# Fitting an antibody to a charged and aromatic patch

A surface that mixes opposite charges with aromatic rings poses a double problem: charged groups need polar partners to replace the water they lose, while rings need close nonpolar packing. Such a patch lies on this target, a 2Fe-2S iron-sulfur cluster-binding protein from Hyphomicrobiales. All structures and binding effects described here are computed, not measured in a laboratory.

Target: MSISSVSSRRRRSIDPDTKPFTLSLARSGAEIQVRAGQTMLAALQEGGIDIATSCCGGICGACKVGWIEGKPVHRDRILSPYERERYLMVCVAGSDAERLVLDL

Starting antibody Fv: VH: EVQLVESGGGVVQPGGSLRLSCAASGFTNSLNEYHWVRQAPGKGLEWVSVIFIASGNTYYADSVKGRFSISRDDSKNSLYLQMNSLRTEDTALYYCAKIVDGIPVSDSSQYTPSDVWGQGTTVTVSS VL: QSVLTQPPSASGTPGQRVTISCSGSSSNIGSLYVNWYQQLPGTAPKLLIYSDNYRPSGVPDRFSGSKSGTSASLAISGLQSEDEADYYCAAWDDNARYVFGGGTKLTVL

HC and LC mark the antibody's heavy and light chains, each numbered sequentially; residues without a prefix belong to the target.

The site combines helical Pro81, Tyr82, Glu85 and Arg86 with Trp67 in a loop. Initially, CDR-H2 covers Trp67 and Glu85, HC Glu33 in CDR-H1 pairs with Arg86, CDR-H3 reaches Tyr82 and Arg86, and the light chain meets Pro81 and Tyr82. Each variant is compared with the baseline, the best design so far, which changes only when a variant improves on it.

## HC S55N/Y59R and LC A96Y

What do new polar groups in CDR-H2 and a ring in CDR-L3 do? Predicted affinity is far lower, and no reliable pose emerges. In the baseline, HC Ser55 and HC Tyr59 hydrogen-bond to Glu85, while LC Ala96 rests against Pro81 and Tyr82. The replacements may not fit this geometry, although arginine complements glutamate's charge.

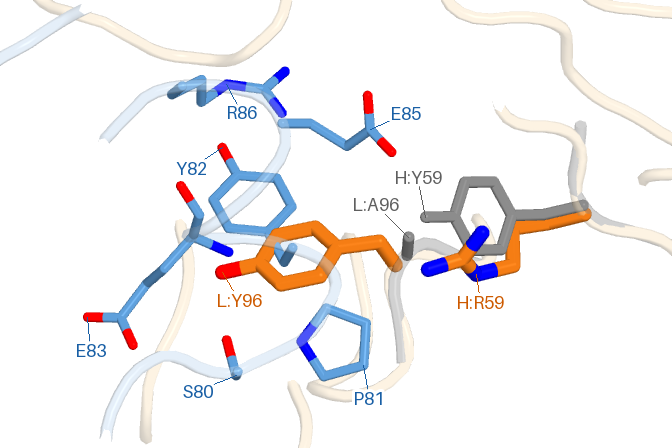
LC A96Y and HC Y59R near Pro81, Tyr82 and Glu85, with old side chains gray, new ones orange and target residues blue. Only one of the repeated predictions is pictured each time, with dashes for its possible hydrogen bonds; the text follows the consensus of the predictions, so the two can differ.

## HC A54P/D101Y and LC N95D

How do proline, tyrosine and aspartate fare? Predicted affinity is lower, with the pose uncertain. HC Ala54 originally lies against Trp67, the HC Asp101 backbone hydrogen-bonds to Tyr82 and Arg86, and LC Asn95 grazes Pro81. Proline could strain CDR-H2, and tyrosine removes a favorable charge near Arg86.

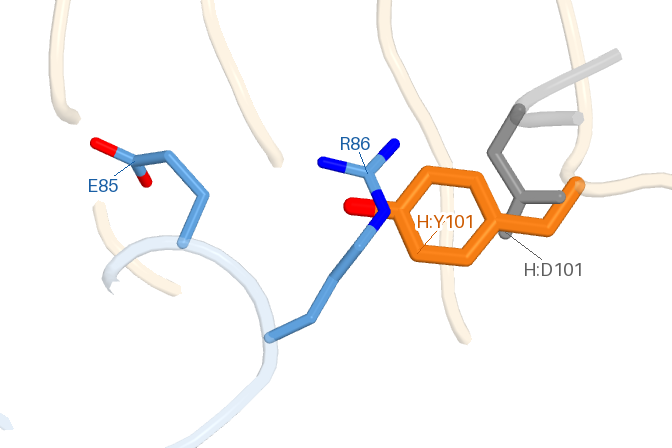
HC D101Y beside Glu85 and Arg86.

## HC F52E and LC N95L/A96T

What if CDR-H2 gains an acid while CDR-L3 changes shape? Predicted affinity falls sharply, and the antibody finds no clear placement. Glutamate replaces the HC Phe52 ring that leans on Glu85, plausibly causing repulsion. The LC mutations also alter the surface facing Pro81.

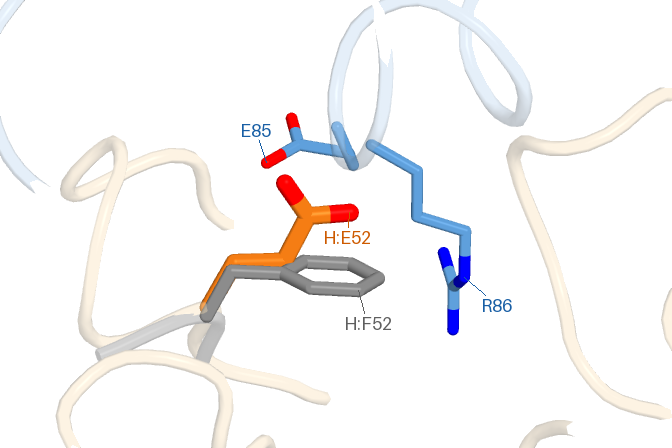
HC F52E with Glu85 and Arg86.

## HC I103T/S108Y and LC L32G

What follows from remodelling CDR-H3 and removing a CDR-L1 side chain? Predicted affinity is about the same, so the baseline stays. HC residue 103 trades packing on Arg86 for glancing contacts, LC Gly32 loses leucine's contact with Tyr82, and HC residue 108 remains disengaged. In a shifted pose, HC Phe52 meets Tyr82, HC Ala54 meets Ile68 and HC Asp101 hydrogen-bonds to Tyr87, perhaps compensating.

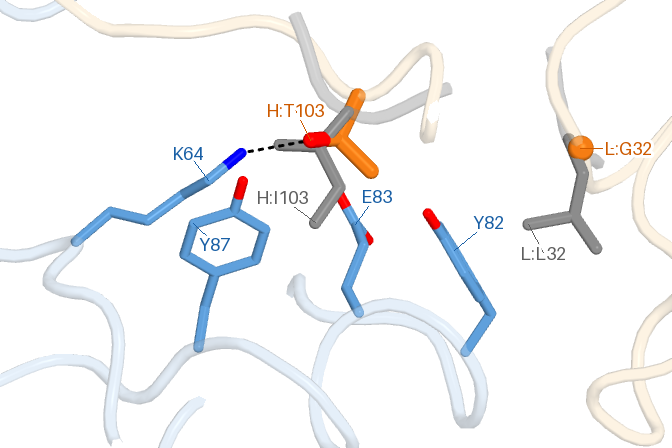
HC I103T and LC L32G with Lys64, Tyr82, Glu83 and Tyr87, the old binder overlaid on the new pose.

## HC F52I/S55R and LC A96L

How do two branched side chains and an arginine perform? The variant has far lower predicted affinity and no dependable pose. Isoleucine lacks the flat face that HC Phe52 offers Glu85. Arginine may crowd HC Ser55's place between Trp67 and Glu85, as leucine may beside Pro81.

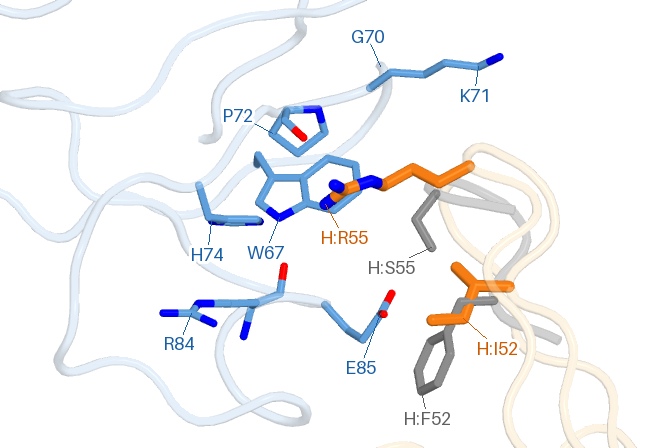
HC S55R/F52I near Trp67, Arg84 and Glu85.

## HC S55T/Y59R and LC D94G

What do threonine and arginine in CDR-H2 bring, alongside glycine in CDR-L3? Predicted affinity drops steeply, leaving the pose unresolved. Both HC mutations alter hydrogen-bond donors to Glu85. LC Asp94 binds Tyr82 backbone to backbone; glycine could do likewise but may loosen the loop.

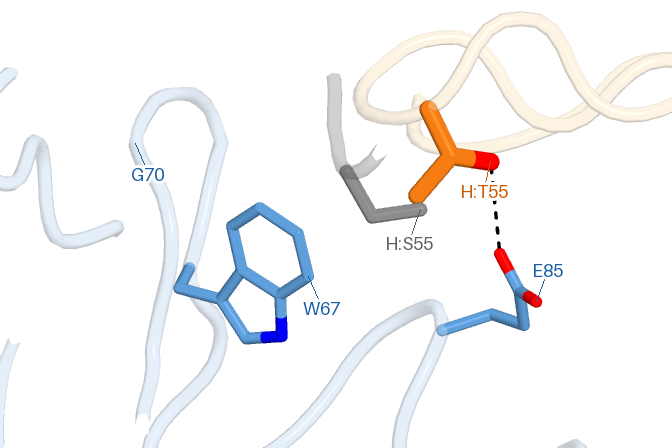
HC S55T with Trp67, Gly70 and Glu85.

## HC S55M/D101Y/I103Q

What happens with methionine in CDR-H2 and two CDR-H3 mutations? Predicted affinity is much lower, without a trustworthy pose. Methionine cannot reproduce the serine hydroxyl's bond to Glu85. The other mutations remove both an acid and a nonpolar packing partner beside Arg86.

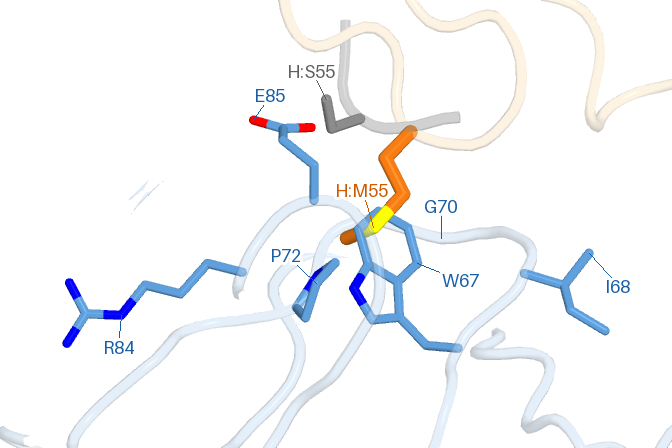
HC S55M near Trp67, Ile68 and Glu85.

## HC F52Y/S108H and LC D94T

How do tyrosine, histidine and threonine work together? Predicted affinity is higher, and this variant becomes the baseline. HC Tyr52 preserves ring packing on Glu85, LC Thr94 keeps the backbone bond to Tyr82, and HC His108, like the serine before it, has no lasting target contact. These contacts do not explain the gain.

In this baseline, HC Asp101 forms a salt bridge with Arg86, HC Ile103 loses steady contact, and LC Ala96 packs only against Pro81.

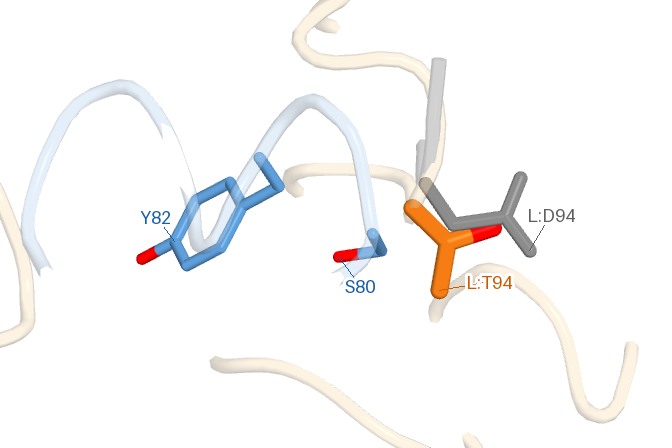
LC D94T beside Ser80 and Tyr82.

## HC A54K/S55T and LC R97A

What if CDR-H2 gains a lysine and a threonine while CDR-L3 loses an arginine? Predicted affinity is far lower. HC Lys54 adds hydrogen bonds to the Trp67 and Glu85 backbones, HC Thr55 still bonds to Glu85, and LC residue 97 newly touches Tyr82. However, the pose shifts, and LC Leu32, LC Trp92 and LC Thr94 all release Tyr82. That loss may outweigh the new contacts.

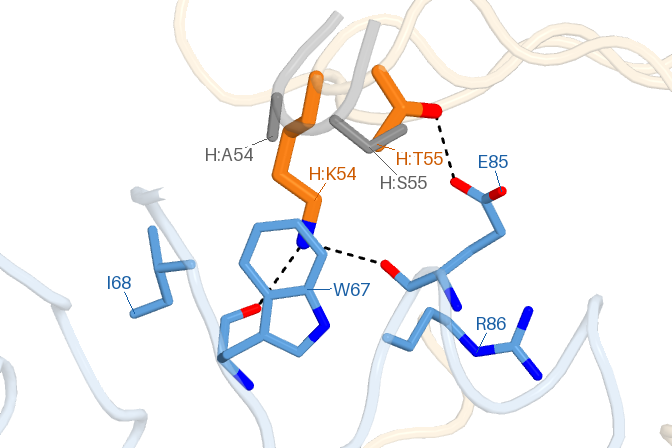
HC A54K/S55T with Trp67, Ile68, Glu85 and Arg86.

## HC D107G/S109G and LC L32D

What comes of two glycines in CDR-H3 and an acid in CDR-L1? A large fall in predicted affinity follows. Neither HC position holds the target before or after. LC Asp32 retains contact with Tyr82 and adds a hydrogen bond to Ser80, but the pose moves and LC Thr94 loses its backbone bond, possibly a poor exchange.

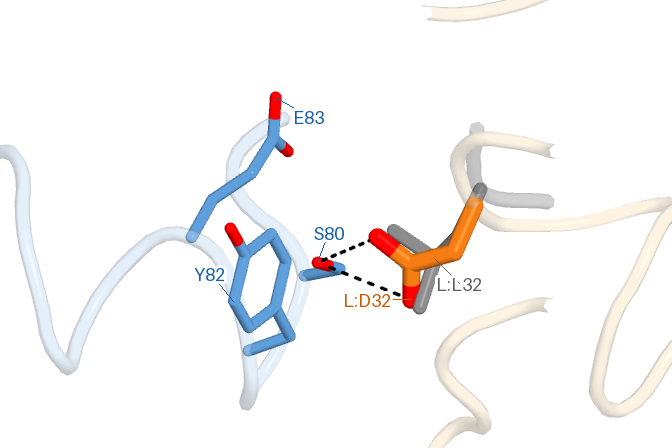
LC L32D with Ser80, Tyr82 and Glu83, the old binder overlaid on the new pose.

## HC S109G and LC W92R/A96T

How does a CDR-H3 glycine combine with a more polar CDR-L3? Predicted affinity is much lower, and no convincing pose forms. Arginine replaces the broad LC Trp92 ring against Tyr82, while threonine adds branching beside Pro81. Either could spoil packing, though the glycine may also act indirectly.

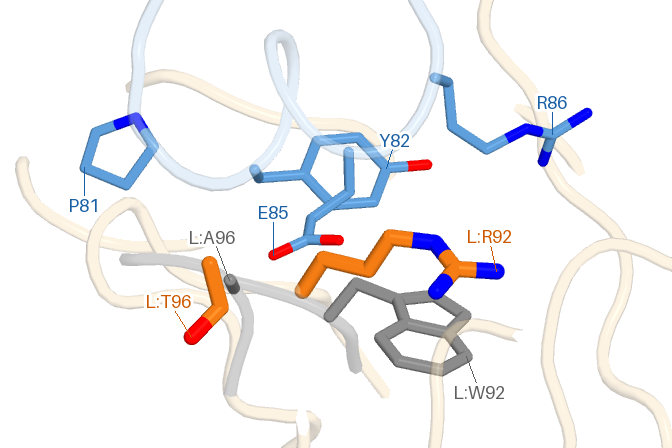
LC A96T/W92R near Pro81, Tyr82, Glu85 and Arg86.

## HC E33D/S55M and LC A96Y

What does a shorter CDR-H1 acid do alongside two larger side chains? Predicted affinity is lower. The antibody binds differently in the model: HC Asp33 pairs with Arg77 instead of Arg86, HC Met55 leaves Trp67 and Glu85 for Cys56, and LC Tyr96 leaves Pro81 for Ser54, Cys55, Ile59 and Cys60. The trio apparently suits the original site poorly.

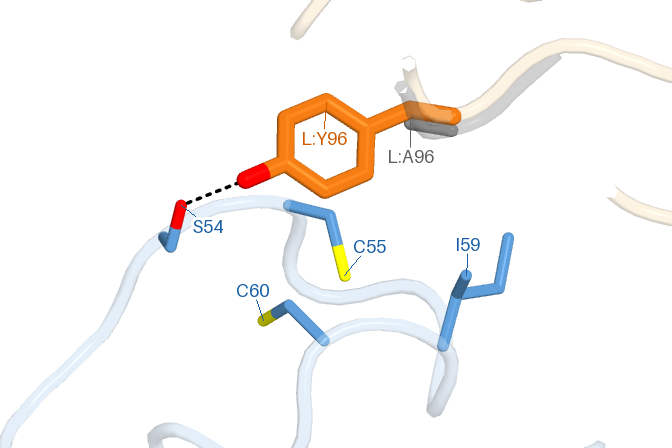
LC A96Y with Ser54, Cys55, Ile59 and Cys60, the old binder overlaid on the new pose.

## HC Y52E/I103Y and LC W92E

What if two rings become acids and CDR-H3 gains a ring? Predicted affinity declines sharply, with no credible placement. HC Tyr52's packing on Glu85 and LC Trp92's on Tyr82 are both at stake, and the new HC acid may repel Glu85. HC Ile103 has no stable contact to lose.

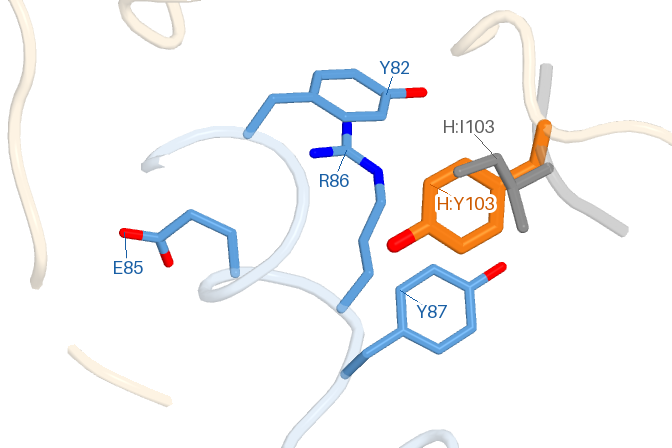
HC I103Y near Tyr82, Arg86 and Tyr87.

## HC Y52H/Y59H and LC D93Y

What changes with two histidines in CDR-H2 and a tyrosine in CDR-L3? The result is far lower predicted affinity and an undetermined pose. Histidine is aromatic but shorter, so it may reproduce neither HC Tyr52's packing nor HC Tyr59's hydrogen bond to Glu85. LC Asp93 only brushes Tyr82, and its replacement's role is unclear.

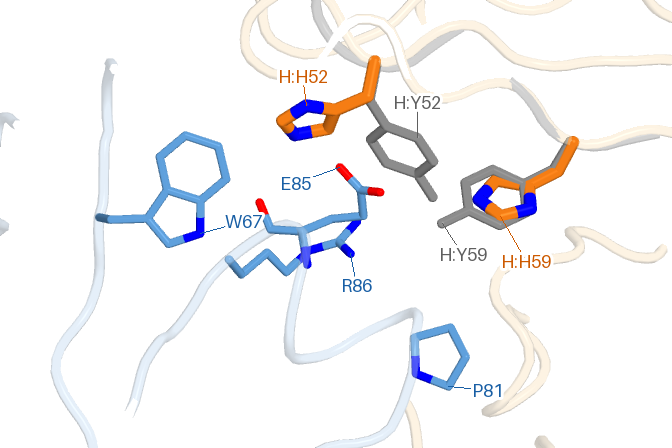
HC Y52H/Y59H near Trp67, Pro81 and Glu85.

## HC Y52D/D101W/I103V

How does the design respond when CDR-H2 gains an acid and CDR-H3 loses one? Predicted affinity is far lower, and the pose is unreliable. Aspartate puts negative charge where a ring meets Glu85, while tryptophan cannot form HC Asp101's salt bridge with Arg86. Both seem likelier causes than trimming the disengaged HC Ile103.

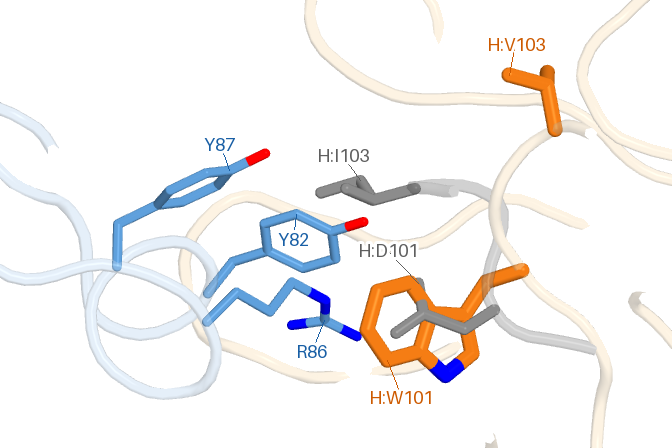
HC D101W/I103V beside Tyr82, Arg86 and Tyr87.

## HC A54K/D107G/H108P

What does a CDR-H2 lysine do with glycine and proline in CDR-H3? Predicted affinity rises, making this the new baseline. HC Lys54 keeps alanine's packing on Trp67 and adds hydrogen bonds to the Trp67 and Glu85 backbones. Unlike in the earlier lysine variant, the light chain still holds Tyr82, which may let those bonds pay off. The CDR-H3 positions remain out of steady contact but could contribute through loop shape.

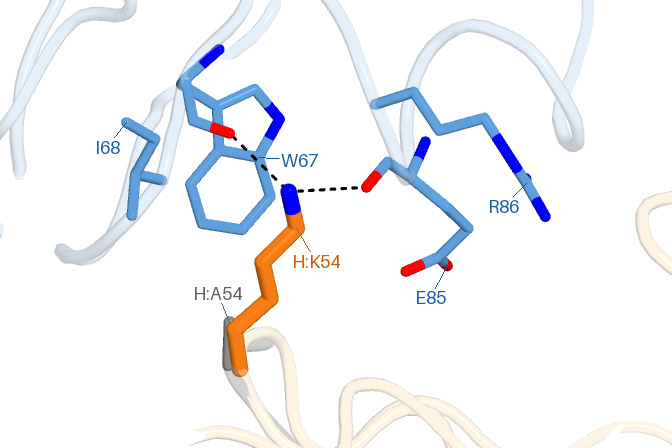
HC A54K with Trp67, Ile68, Glu85 and Arg86.

## HC S55T/S109G and LC A96T

How do two threonines and a glycine fare? Predicted affinity is much lower, with no well-defined pose. Branching may crowd HC Ser55's contacts with Trp67 and Glu85, or LC Ala96's with Pro81. Glycine could loosen CDR-H3, although HC Ser109 itself does not engage the target.

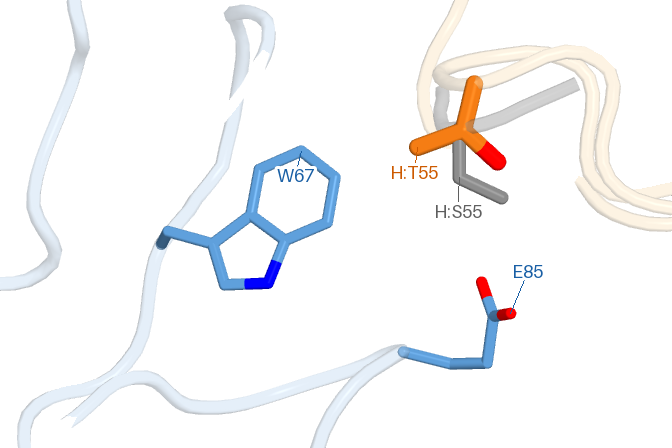
HC S55T beside Trp67 and Glu85.

## What this target wants

The best design carries HC F52Y/A54K/D107G/S108P and LC D94T. Its predicted affinity is far higher than the starting antibody's, and its interface is modelled with confidence.

Final design: VH: EVQLVESGGGVVQPGGSLRLSCAASGFTNSLNEYHWVRQAPGKGLEWVSVIYIKSGNTYYADSVKGRFSISRDDSKNSLYLQMNSLRTEDTALYYCAKIVDGIPVSGPSQYTPSDVWGQGTTVTVSS VL: QSVLTQPPSASGTPGQRVTISCSGSSSNIGSLYVNWYQQLPGTAPKLLIYSDNYRPSGVPDRFSGSKSGTSASLAISGLQSEDEADYYCAAWDTNARYVFGGGTKLTVL

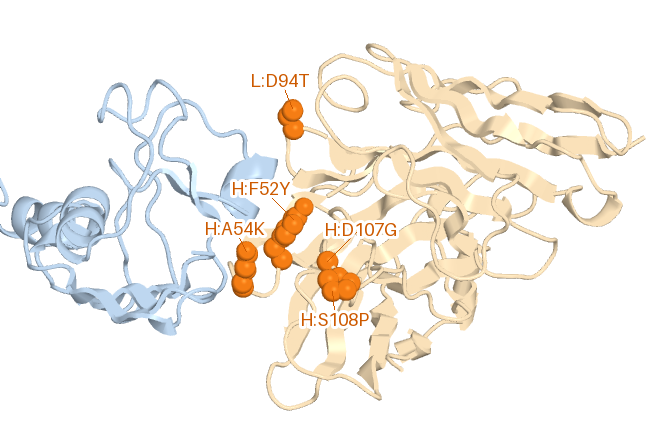
The final complex, with the target pale blue, the binder pale orange and side chains that differ from the start as orange spheres.

Because mutations always come in groups, individual preferences are inferences. Around Glu85, the predictions favor a six-membered aromatic ring at HC position 52 and neutral hydrogen-bond donors at HC Ser55, HC Asn57 and HC Tyr59, although the asparagine is never varied. HC Lys54 supplies the reach to lie along Trp67 and bond to the target's backbone. Arg86 is best met by an acid, HC Asp101, which also contacts Tyr82.

On the light chain, the predictions favor nonpolar LC Leu32 and aromatic LC Trp92 against Tyr82, a preserved backbone bond from LC Thr94, and small LC Ala96 against Pro81.

They disfavor acids at HC position 52, anything larger than serine at HC 55, arginine or histidine at HC 59, rings at HC 101 and glycine at HC 109, as well as charge at LC 92 and extra bulk at LC 96. Above all, they favor adding contacts while keeping the existing hold on Tyr82 and Glu85.